# An antibody Fv against the helical face of a SinR family protein

An arginine on one of the target's helices marked the middle of this site, with acidic and aromatic residues close by. The target was a SinR family protein from Alphaproteobacteria, and the binder was an antibody Fv. Every structure and binding outcome here was predicted by a computer model of the interface, not measured.

Target sequence: MATYIIGYDLNREGANYSARNKALTDRIKELFPTYWHHLDSTWLVVSSYTAVQIRDDLGRFLDNNDELFVGTVGAPAAWKGFSQRGSSWLKSHL

Starting Fv: VH: QVQLLESGGGLVQPGGSLRLSCAASGFTFSSYGMSWVRQAPGKGLEWVSGISGDDGTTYYADSVKGRFTISRDNSKNTLYLQMNSLRAEDTAVYYCARGDKRGVFGPDLYYWGQGTLVTVSS VL: QSVLTQPPSASGTPGQRVTISCSGSSSLSRIFVASWYQQLPGTAPKLLIYKNNERPSGVPDRFSGSKSGTSASLAISGLQSEDEADYYCSAWDLSGPTLVFGGGTKLTVL

In silico complex, binder last:
């Protein structure tokens, strides 16, 4: 098990941006029951999948102009401005 | 227009080797994930192997792992499948197929070739 | 034994709505994402549905897909004689990872 950071940039020029964003975020929630989402386009997730497995699964929900980063994340880490729930999650999984 | 043309099929004895090629045109070959899919006579589709576009990550079905090697030559716009230690159950039409996404392995196969027949028989 | 299970055959008459099911085994998990392919006799497969319910450009809207839990479904409304073909579901199995196909369903149009 590792904690991953998932960062993405979705192309906003298409009329279907909202639908594509929903499809991606729904997939992240479906694939990772243990997740943290307190930034717009950044998630932390807990998984035994590899970064390549995660990239290739989520990549099915991206178009050719979108960008995606997947990497492991852990201590040392620091943050500001999250709710108590958001901060407690980070303390438990980083 | 996207075109995929397989070649290198033929008759081979069990234990033998064969290399399949797939010539690609009409798209930026190096950007797309590619797959080999086979179909035994009168049977269903079986995915064999895949290779991603950007980082060249390779994937194999359990039935061929250790015997088959997928590779690509981006300068020649050609995908390869090296098949070693061939068995009768490897007899099939082998299709070359292109994924739908740039940069990742895209397992949704948008474009297919016409296939090349491999027969493994004594 | 297939990780994705399809009925071996299905049938309907012109104008009818037909559905073809695809059930994932326990090893595939309920998180699989379904795709569907049509194979006309003597031809290479063609992608009909991906991401459970999306159609590539050029696929008529009488083809639709859905997924609930471990089961995916392809529906064909307004059935036509040219729809007679083999239909395969597929999924990217993260445990490999590998691409898996169902055993196929032969659709007959009566």
């Amino acid at each position: 098990m590792a904690t991953y950071i998932i960062g993405y940039d979705l192309n906003r020029e298409g009329a279907n941006y909202s639908a594509r964003n929903k499809a991606l975020t729904d997939r992240i929630k479906e694939l990772f029951p243990t997740y943290w989402h307190h930034l717009d386009s950044t998630w932390l997730v807990v998984s035994s999948y590899t970064a390549v497995q995660i990239r290739d699964d989520l990549g099915r929900f991206l178009d050719n102009n979108d960008e995606l980063f997947v990497g492991t994340v852990g201590a040392p880490a620091a943050w500001k401005g999250f709710s108590q729930r958001g901060s407690s999650w980070l303390k438990s999984h980083l | 227009q996207v075109q995929l043309l397989e070649s290198g099929g033929g008759l081979v004895q069990p234990g033998g080797s064969l290399r399949l090629s797939c010539a690609a045109s009409g798209f930026t070959f190096s950007s797309y994930g590619m797959s080999w899919v086979r179909q035994a006579p009168g049977k269903g589709l079986e995915w064999v192997s895949g290779i991603s576009g950007d980082d060249g990550t390779t994937y194999y079905a359990d039935s061929v792992k250790g015997r088959f090697t997928i590779s690509r030559d981006n300068s020649k716009n050609t995908l390869y499948l090296q098949m070693n230690s061939l068995r009768a159950e490897d007899t099939a039409v082998y299709y070359c197929a292109r994924g739908d996404k740039r940069g990742v392995f895209g397992p949704d196969l948008y474009y297919w070739g016409q296939g090349t027949l491999v027969t493994v028989s004594s | 034994q297939s990780v994705l299970t399809q009925p071996p055959s299905a049938s309907g008459t012109p104008g009818q709505r037909v559905t073809i099911s695809c059930s994932g085994s326990s090893s595939l998990s309920r998180i699989f994402v379904a795709s569907w392919y049509q194979q006309l006799p003597g031809t290479a497969p063609k992608l009909l549905i991906y991401k459970n319910n999306e159609r590539p450009s050029g696929v008529p809207d009488r083809f639709s897909g859905s997924k609930s839990g471990t089961s995916a479904s392809l529906a064909i409304s307004g059935l036509q004689s040219e729809d007679e073909a083999d239909y395969y579901c597929s999924a990217w199995d993260l445990s490999g990872p590998t691409l898996v196909f169902g055993g196929g369903t032969k659709l007959t149009v009566l």

H: and L: mark the binder's heavy and light chains, and target residues have no prefix. Numbering is sequential along each chain.

At the start, the central Arg60 formed a salt bridge with H:Asp108 and lay against H:Pro107 and L:Val33. The heavy chain also reached Arg55, Asp56 and Asn64, while the light chain covered Arg27, Tyr49, Gln53 and Phe61.

## Around Asp56, Gln53 and Asn64

The first mutant had tyrosine in place of H:Phe105 and phenylalanine in place of L:Gly96. Computed binding fell far below that of the start. The H:Phe105 backbone had hydrogen-bonded to Asp56, and the glycine had only grazed Gln53. No reliable pose emerged, so crowding by the added bulk remained a guess.

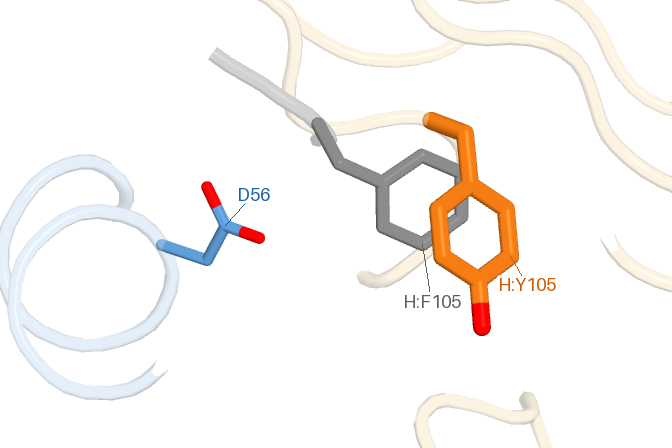
Tyrosine in place of H:Phe105 near Asp56, with the old side chain gray, the new one orange and target residues blue. These views use one predicted model apiece and draw its polar contacts as dashes; a bond that most other predictions lack is treated as absent in the text.

With serine in place of H:Tyr32 and lysine in place of L:Leu94, the predicted effect was strongly negative. The tyrosine had hydrogen-bonded to Asn64, and the CDR-L3 leucine had rested against Tyr49, Gln53 and Asp57. Lysine may have suited that packing poorly, but the complex was too uncertain to tell.

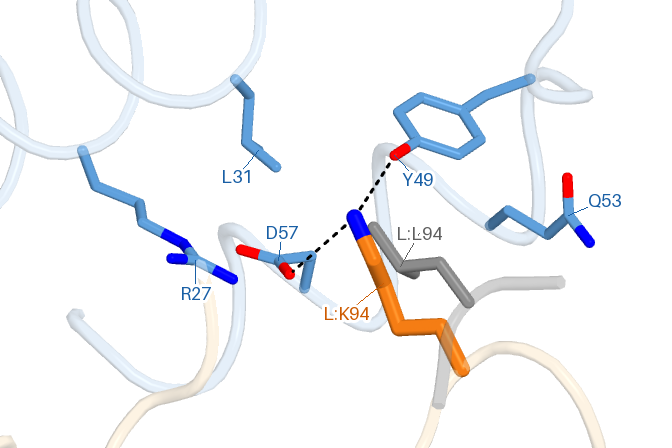
Lysine in place of L:Leu94, with Tyr49, Gln53 and Asp57.

Asparagine in place of H:Arg102, together with alanine in place of L:Val33, sent computed binding sharply down. The CDR-H3 arginine had held Asn64 through packing and a backbone hydrogen bond, while the valine had touched Arg60 and Phe61. Alanine probably covered less of that surface, though the mutant could not be placed reliably.

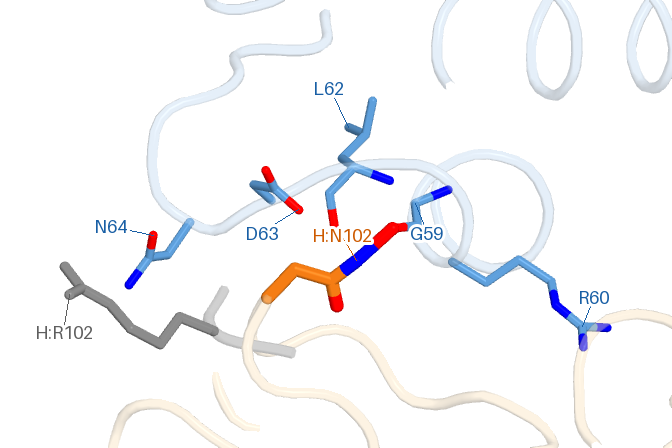
Asparagine in place of H:Arg102, near Leu62, Asp63 and Asn64.

Next came threonine in place of H:Ser52 and histidine in place of H:Arg102, with a large negative predicted effect. The CDR-H2 serine had scarcely reached Arg55, so the arginine's hold on Asn64 was the more obvious thing to lose. There was no dependable structure to check this against.

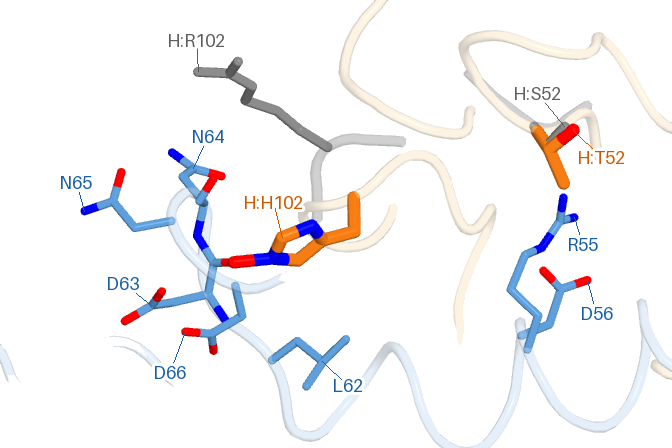
Histidine in place of H:Arg102 and threonine in place of H:Ser52, with Arg55, Asp56 and Asn64.

Aspartate in place of H:Ser52 and leucine in place of H:Arg102 also lowered computed binding steeply, leaving the pose unresolved. Aspartate might have paired with Arg55, but might equally have been repelled by Asp56. Replacing H:Arg102 had now accompanied three large drops, always alongside another mutation.

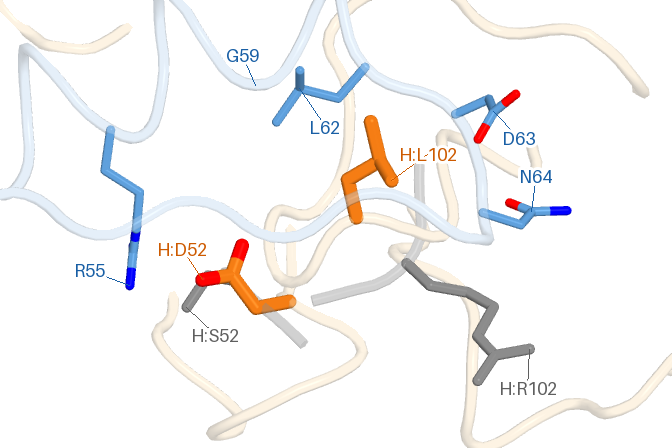
Leucine in place of H:Arg102 and aspartate in place of H:Ser52, with Arg55 and Asn64.

## The light-chain edge by Arg27

With threonine in place of L:Ile31 and phenylalanine in place of L:Leu94, computed binding went down. The original residues had made backbone hydrogen bonds to Arg27 and Gln53, respectively. Such bonds need no particular side chain, so altered shape or polarity was a plausible cause, although the new contacts were uncertain.

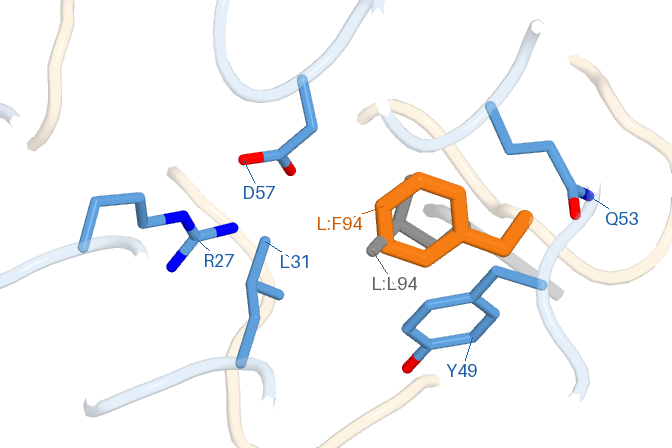
Phenylalanine in place of L:Leu94, among Leu31, Tyr49 and Gln53.

The predicted effect of phenylalanine in place of both L:Ile31 and L:Pro97 was negative. The isoleucine had sat by Arg27 and the proline against Gln53. Two rings may have been hard to accommodate, but the model settled on no clear arrangement.

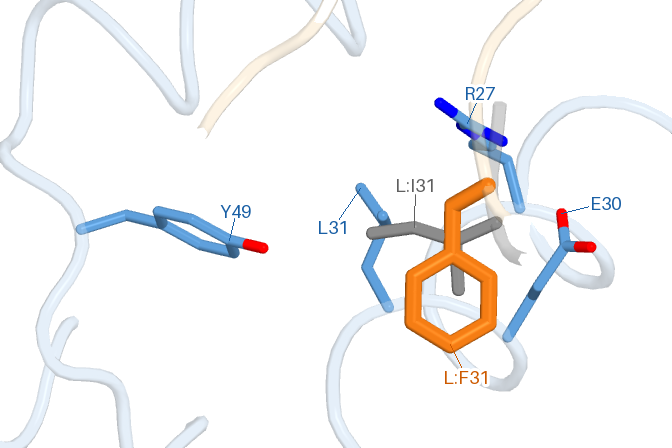
Phenylalanine in place of L:Ile31, near Arg27, Glu30 and Leu31.

## Arg60 and its surroundings

Serine in place of H:Asp108 and leucine in place of L:Gly96 brought computed binding far down. No trustworthy pose resulted, but neutral serine could not have kept the salt bridge to Arg60. Losing a flexible glycine may also have strained CDR-L3.

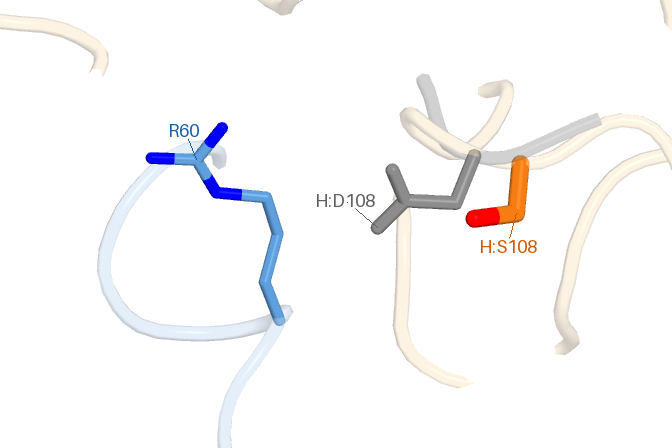
Serine in place of H:Asp108, beside Arg60.

Still on the starting sequence, isoleucine in place of both H:Val104 and L:Val33 had a positive predicted effect. H:Ile104 kept valine's contact with Arg55 and added Asp56 and Gly59, while L:Ile33 extended from Arg60 and Phe61 to Arg27. An extra carbon at each site apparently outweighed losses elsewhere: hydrogen bonds from H:Tyr32 to Asn64 and from L:Ser35 to Arg60, and the packing of H:Lys101 against Leu62. Neither isoleucine could be credited alone, and both were carried forward in the best design so far.

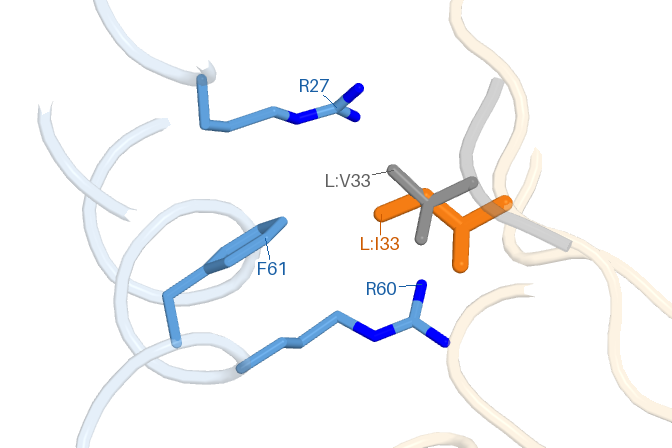
Isoleucine in place of L:Val33, with Arg27, Arg60 and Phe61.

On that background, phenylalanine in place of H:Tyr32 and aspartate in place of H:Ile104 lowered computed binding. The tyrosine's faint contact with Asn64 disappeared, and a carboxylate now sat near Asp56 where isoleucine had packed. Repulsion and lost packing were likely causes, despite a contact gained between L:Leu94 and Asp57.

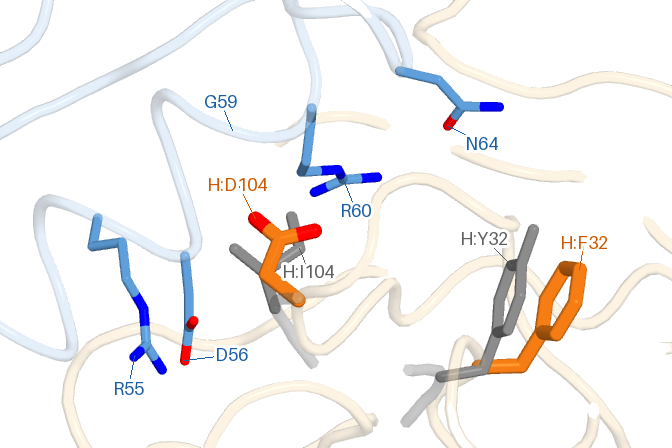
Aspartate in place of H:Ile104 and phenylalanine in place of H:Tyr32, with Arg55, Asp56 and Asn64.

Glycine in place of L:Ile33 and serine in place of L:Gly96 had a strongly negative predicted effect. L:Gly96 had made no lasting target contact, whereas the isoleucine had spanned Arg27, Arg60 and Phe61. Removing that side chain was the simpler explanation, though the mutant's position remained undefined.

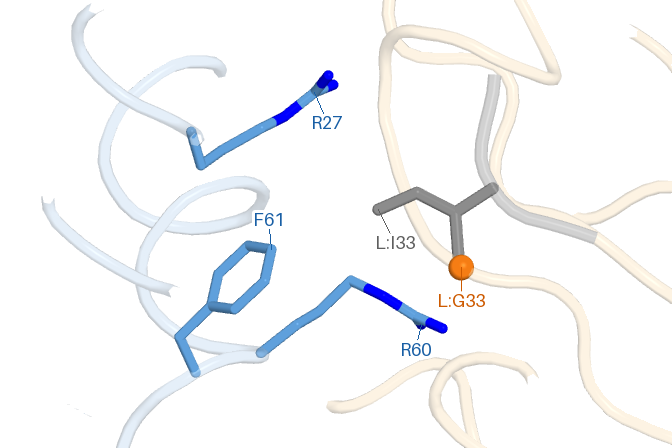
Glycine in place of L:Ile33, with Arg27, Arg60 and Phe61.

With histidine in place of H:Tyr59 and lysine in place of L:Ile31, computed binding dropped heavily. The tyrosine had only brushed Val52 and Asp56, but the isoleucine had lain against Glu30 and Leu31. The model offered no convincing pose, and thus no evidence that lysine could exploit the nearby glutamate.

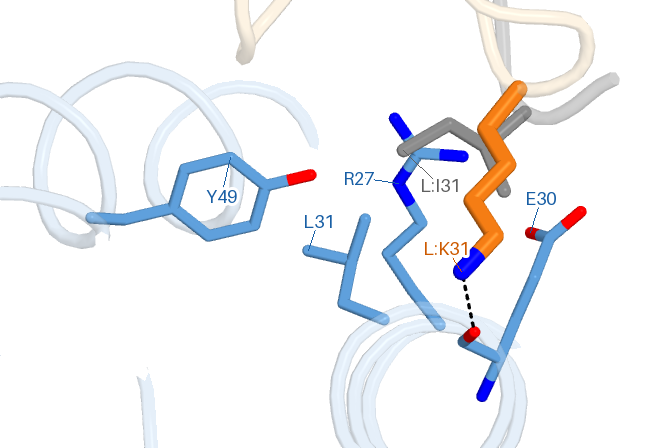
Lysine in place of L:Ile31, near Arg27, Glu30 and Leu31.

For glutamate in place of H:Lys101 and alanine in place of H:Pro107, the predicted effect was negative. The lysine had leaned on Arg60 and hydrogen-bonded to the Leu62 backbone. Glutamate bonded to Asn64 instead, and H:Arg102 lost its own backbone bond there. Alanine hardly reached Arg60, so both mutations may have loosened the enclosure of that arginine.

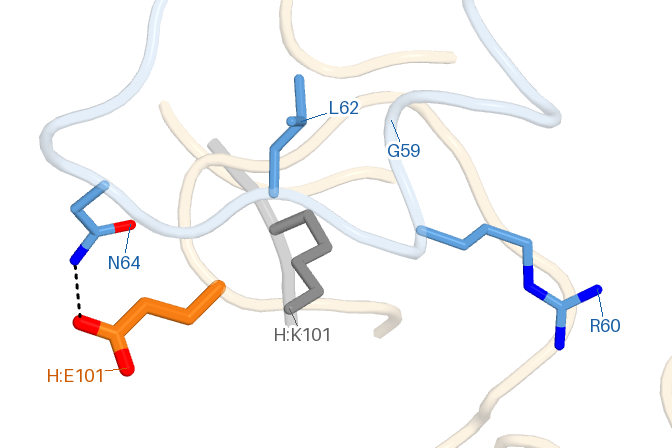
Glutamate in place of H:Lys101, with Arg60, Leu62 and Asn64.

## The Arg55 and Asp56 pair

Arginine in place of H:Ser52 and tyrosine in place of L:Trp92 raised computed binding. The long arginine formed a salt bridge with Asp56, perhaps enough to offset its closeness to the like-charged Arg55. The tyrosine skimmed Asp56 and Arg60, much as tryptophan had skimmed Arg60.

The pose also shifted. H:Asp54 took over the Arg55 salt bridge from H:Asp55, H:Arg102 met Gly59, and L:Lys51 hydrogen-bonded to the Arg60 backbone, while H:Lys101 released Arg60 and Leu62. The gain could not be assigned to one contact, and this mutant became the best design so far.

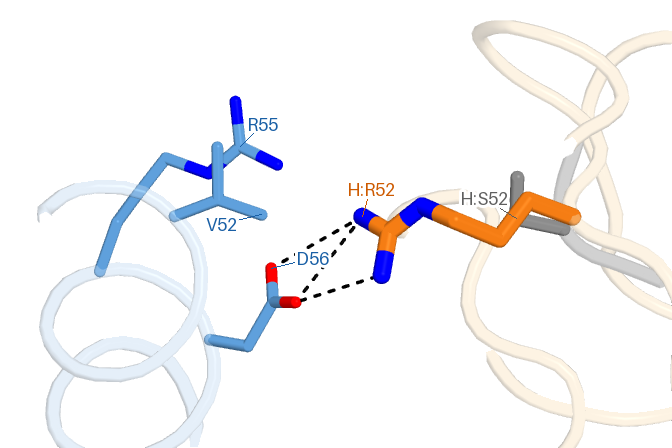
Arginine in place of H:Ser52 near Val52, Arg55 and Asp56, with the old binder laid onto the new pose.

## CDR-L1 and CDR-L3

Leucine in place of L:Ile31 and threonine in place of L:Ser95 had a large negative predicted effect. Local contacts did not explain it: leucine kept the Arg27 backbone bond and Leu31 packing and added Glu30, while threonine stayed marginal at Gln53. Elsewhere, however, H:Asp108 lost its salt bridge to Arg60, a possible cause.

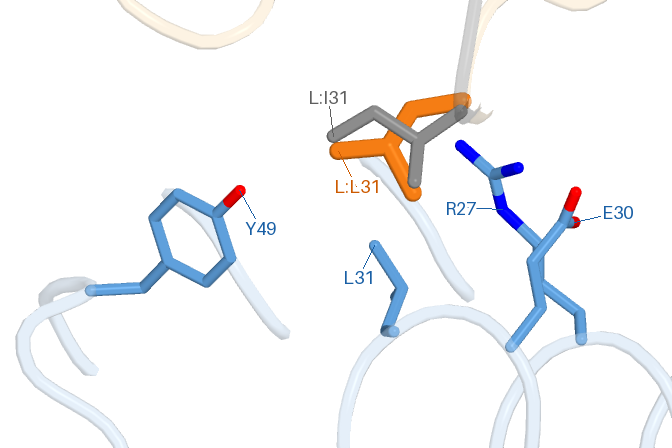
Leucine in place of L:Ile31, with Arg27, Glu30 and Leu31.

With glycine in place of L:Arg30 and methionine in place of L:Ile33, computed binding went down. The contacts gave no reason, since glycine still grazed Glu30 and methionine still met Arg27, Arg60 and Phe61. Greater flexibility at either position might have carried a cost.

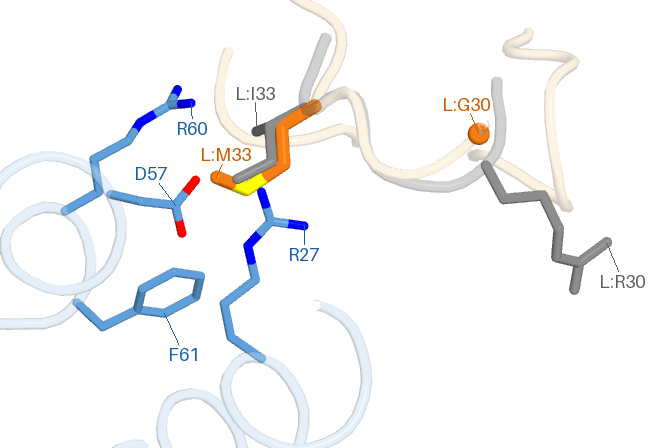
Methionine in place of L:Ile33 and glycine in place of L:Arg30, with Arg27, Arg60 and Phe61.

Tryptophan in place of L:Tyr92, a reversion, came with asparagine in place of L:Pro97. The predicted effect was positive, and both were kept. Like their predecessors, they touched the target only lightly, at Arg60 and Gln53 respectively. The H:Asp54 salt bridge vanished, as did the packing of H:Arg102 against Gly59 and of H:Ile104 against Asp56, so the contacts left this gain unexplained.

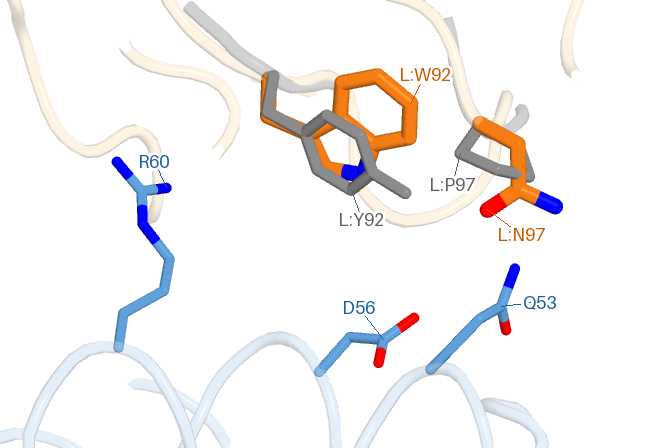
Tryptophan in place of L:Tyr92 and asparagine in place of L:Pro97, with Gln53, Asp56 and Arg60.

## The whole interface

That mutant was the best overall, with computed binding far above the start and a confidently modelled interface. It differed from the starting Fv at H:Arg52, H:Ile104, L:Ile33 and L:Asn97.

Final Fv: VH: QVQLLESGGGLVQPGGSLRLSCAASGFTFSSYGMSWVRQAPGKGLEWVSGIRGDDGTTYYADSVKGRFTISRDNSKNTLYLQMNSLRAEDTAVYYCARGDKRGIFGPDLYYWGQGTLVTVSS VL: QSVLTQPPSASGTPGQRVTISCSGSSSLSRIFIASWYQQLPGTAPKLLIYKNNERPSGVPDRFSGSKSGTSASLAISGLQSEDEADYYCSAWDLSGNTLVFGGGTKLTVL

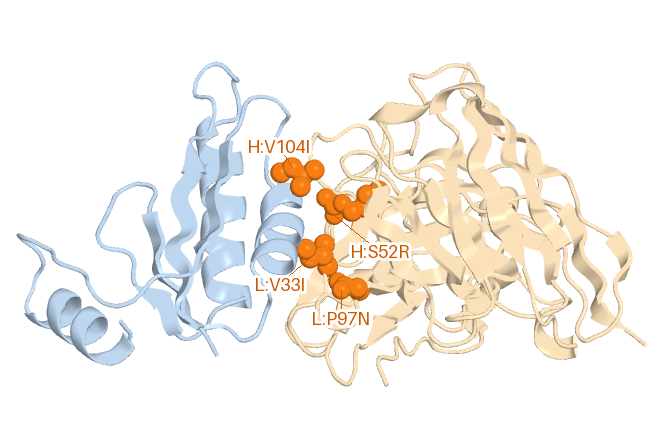
The final complex, with the target pale blue, the binder pale orange and side chains that differ from the start as orange spheres.

The predictions favored a binder that surrounded Arg60, with a carboxylate from H:Asp108, nonpolar packing from H:Pro107 and L:Ile33, and a hydrogen bond from L:Lys51 to its backbone. Asp56 was met by the positive charge of H:Arg52 and the ring of H:Phe105. Branched aliphatic residues carried the light-chain side: L:Ile33 against Arg27 and Phe61, L:Ile31 against Leu31, and L:Leu94 across Leu31, Tyr49, Gln53 and Asp57.

Because mutations came in pairs, the cautions for single positions remained inferences. The predictions disfavored losing the Arg60 salt bridge, putting an acid near Asp56, shrinking L:Ile33, and giving L:Leu94 a charge or a ring. They also favored keeping H:Arg102, L:Gly96 and L:Ile31, where every replacement tried came with lower computed binding.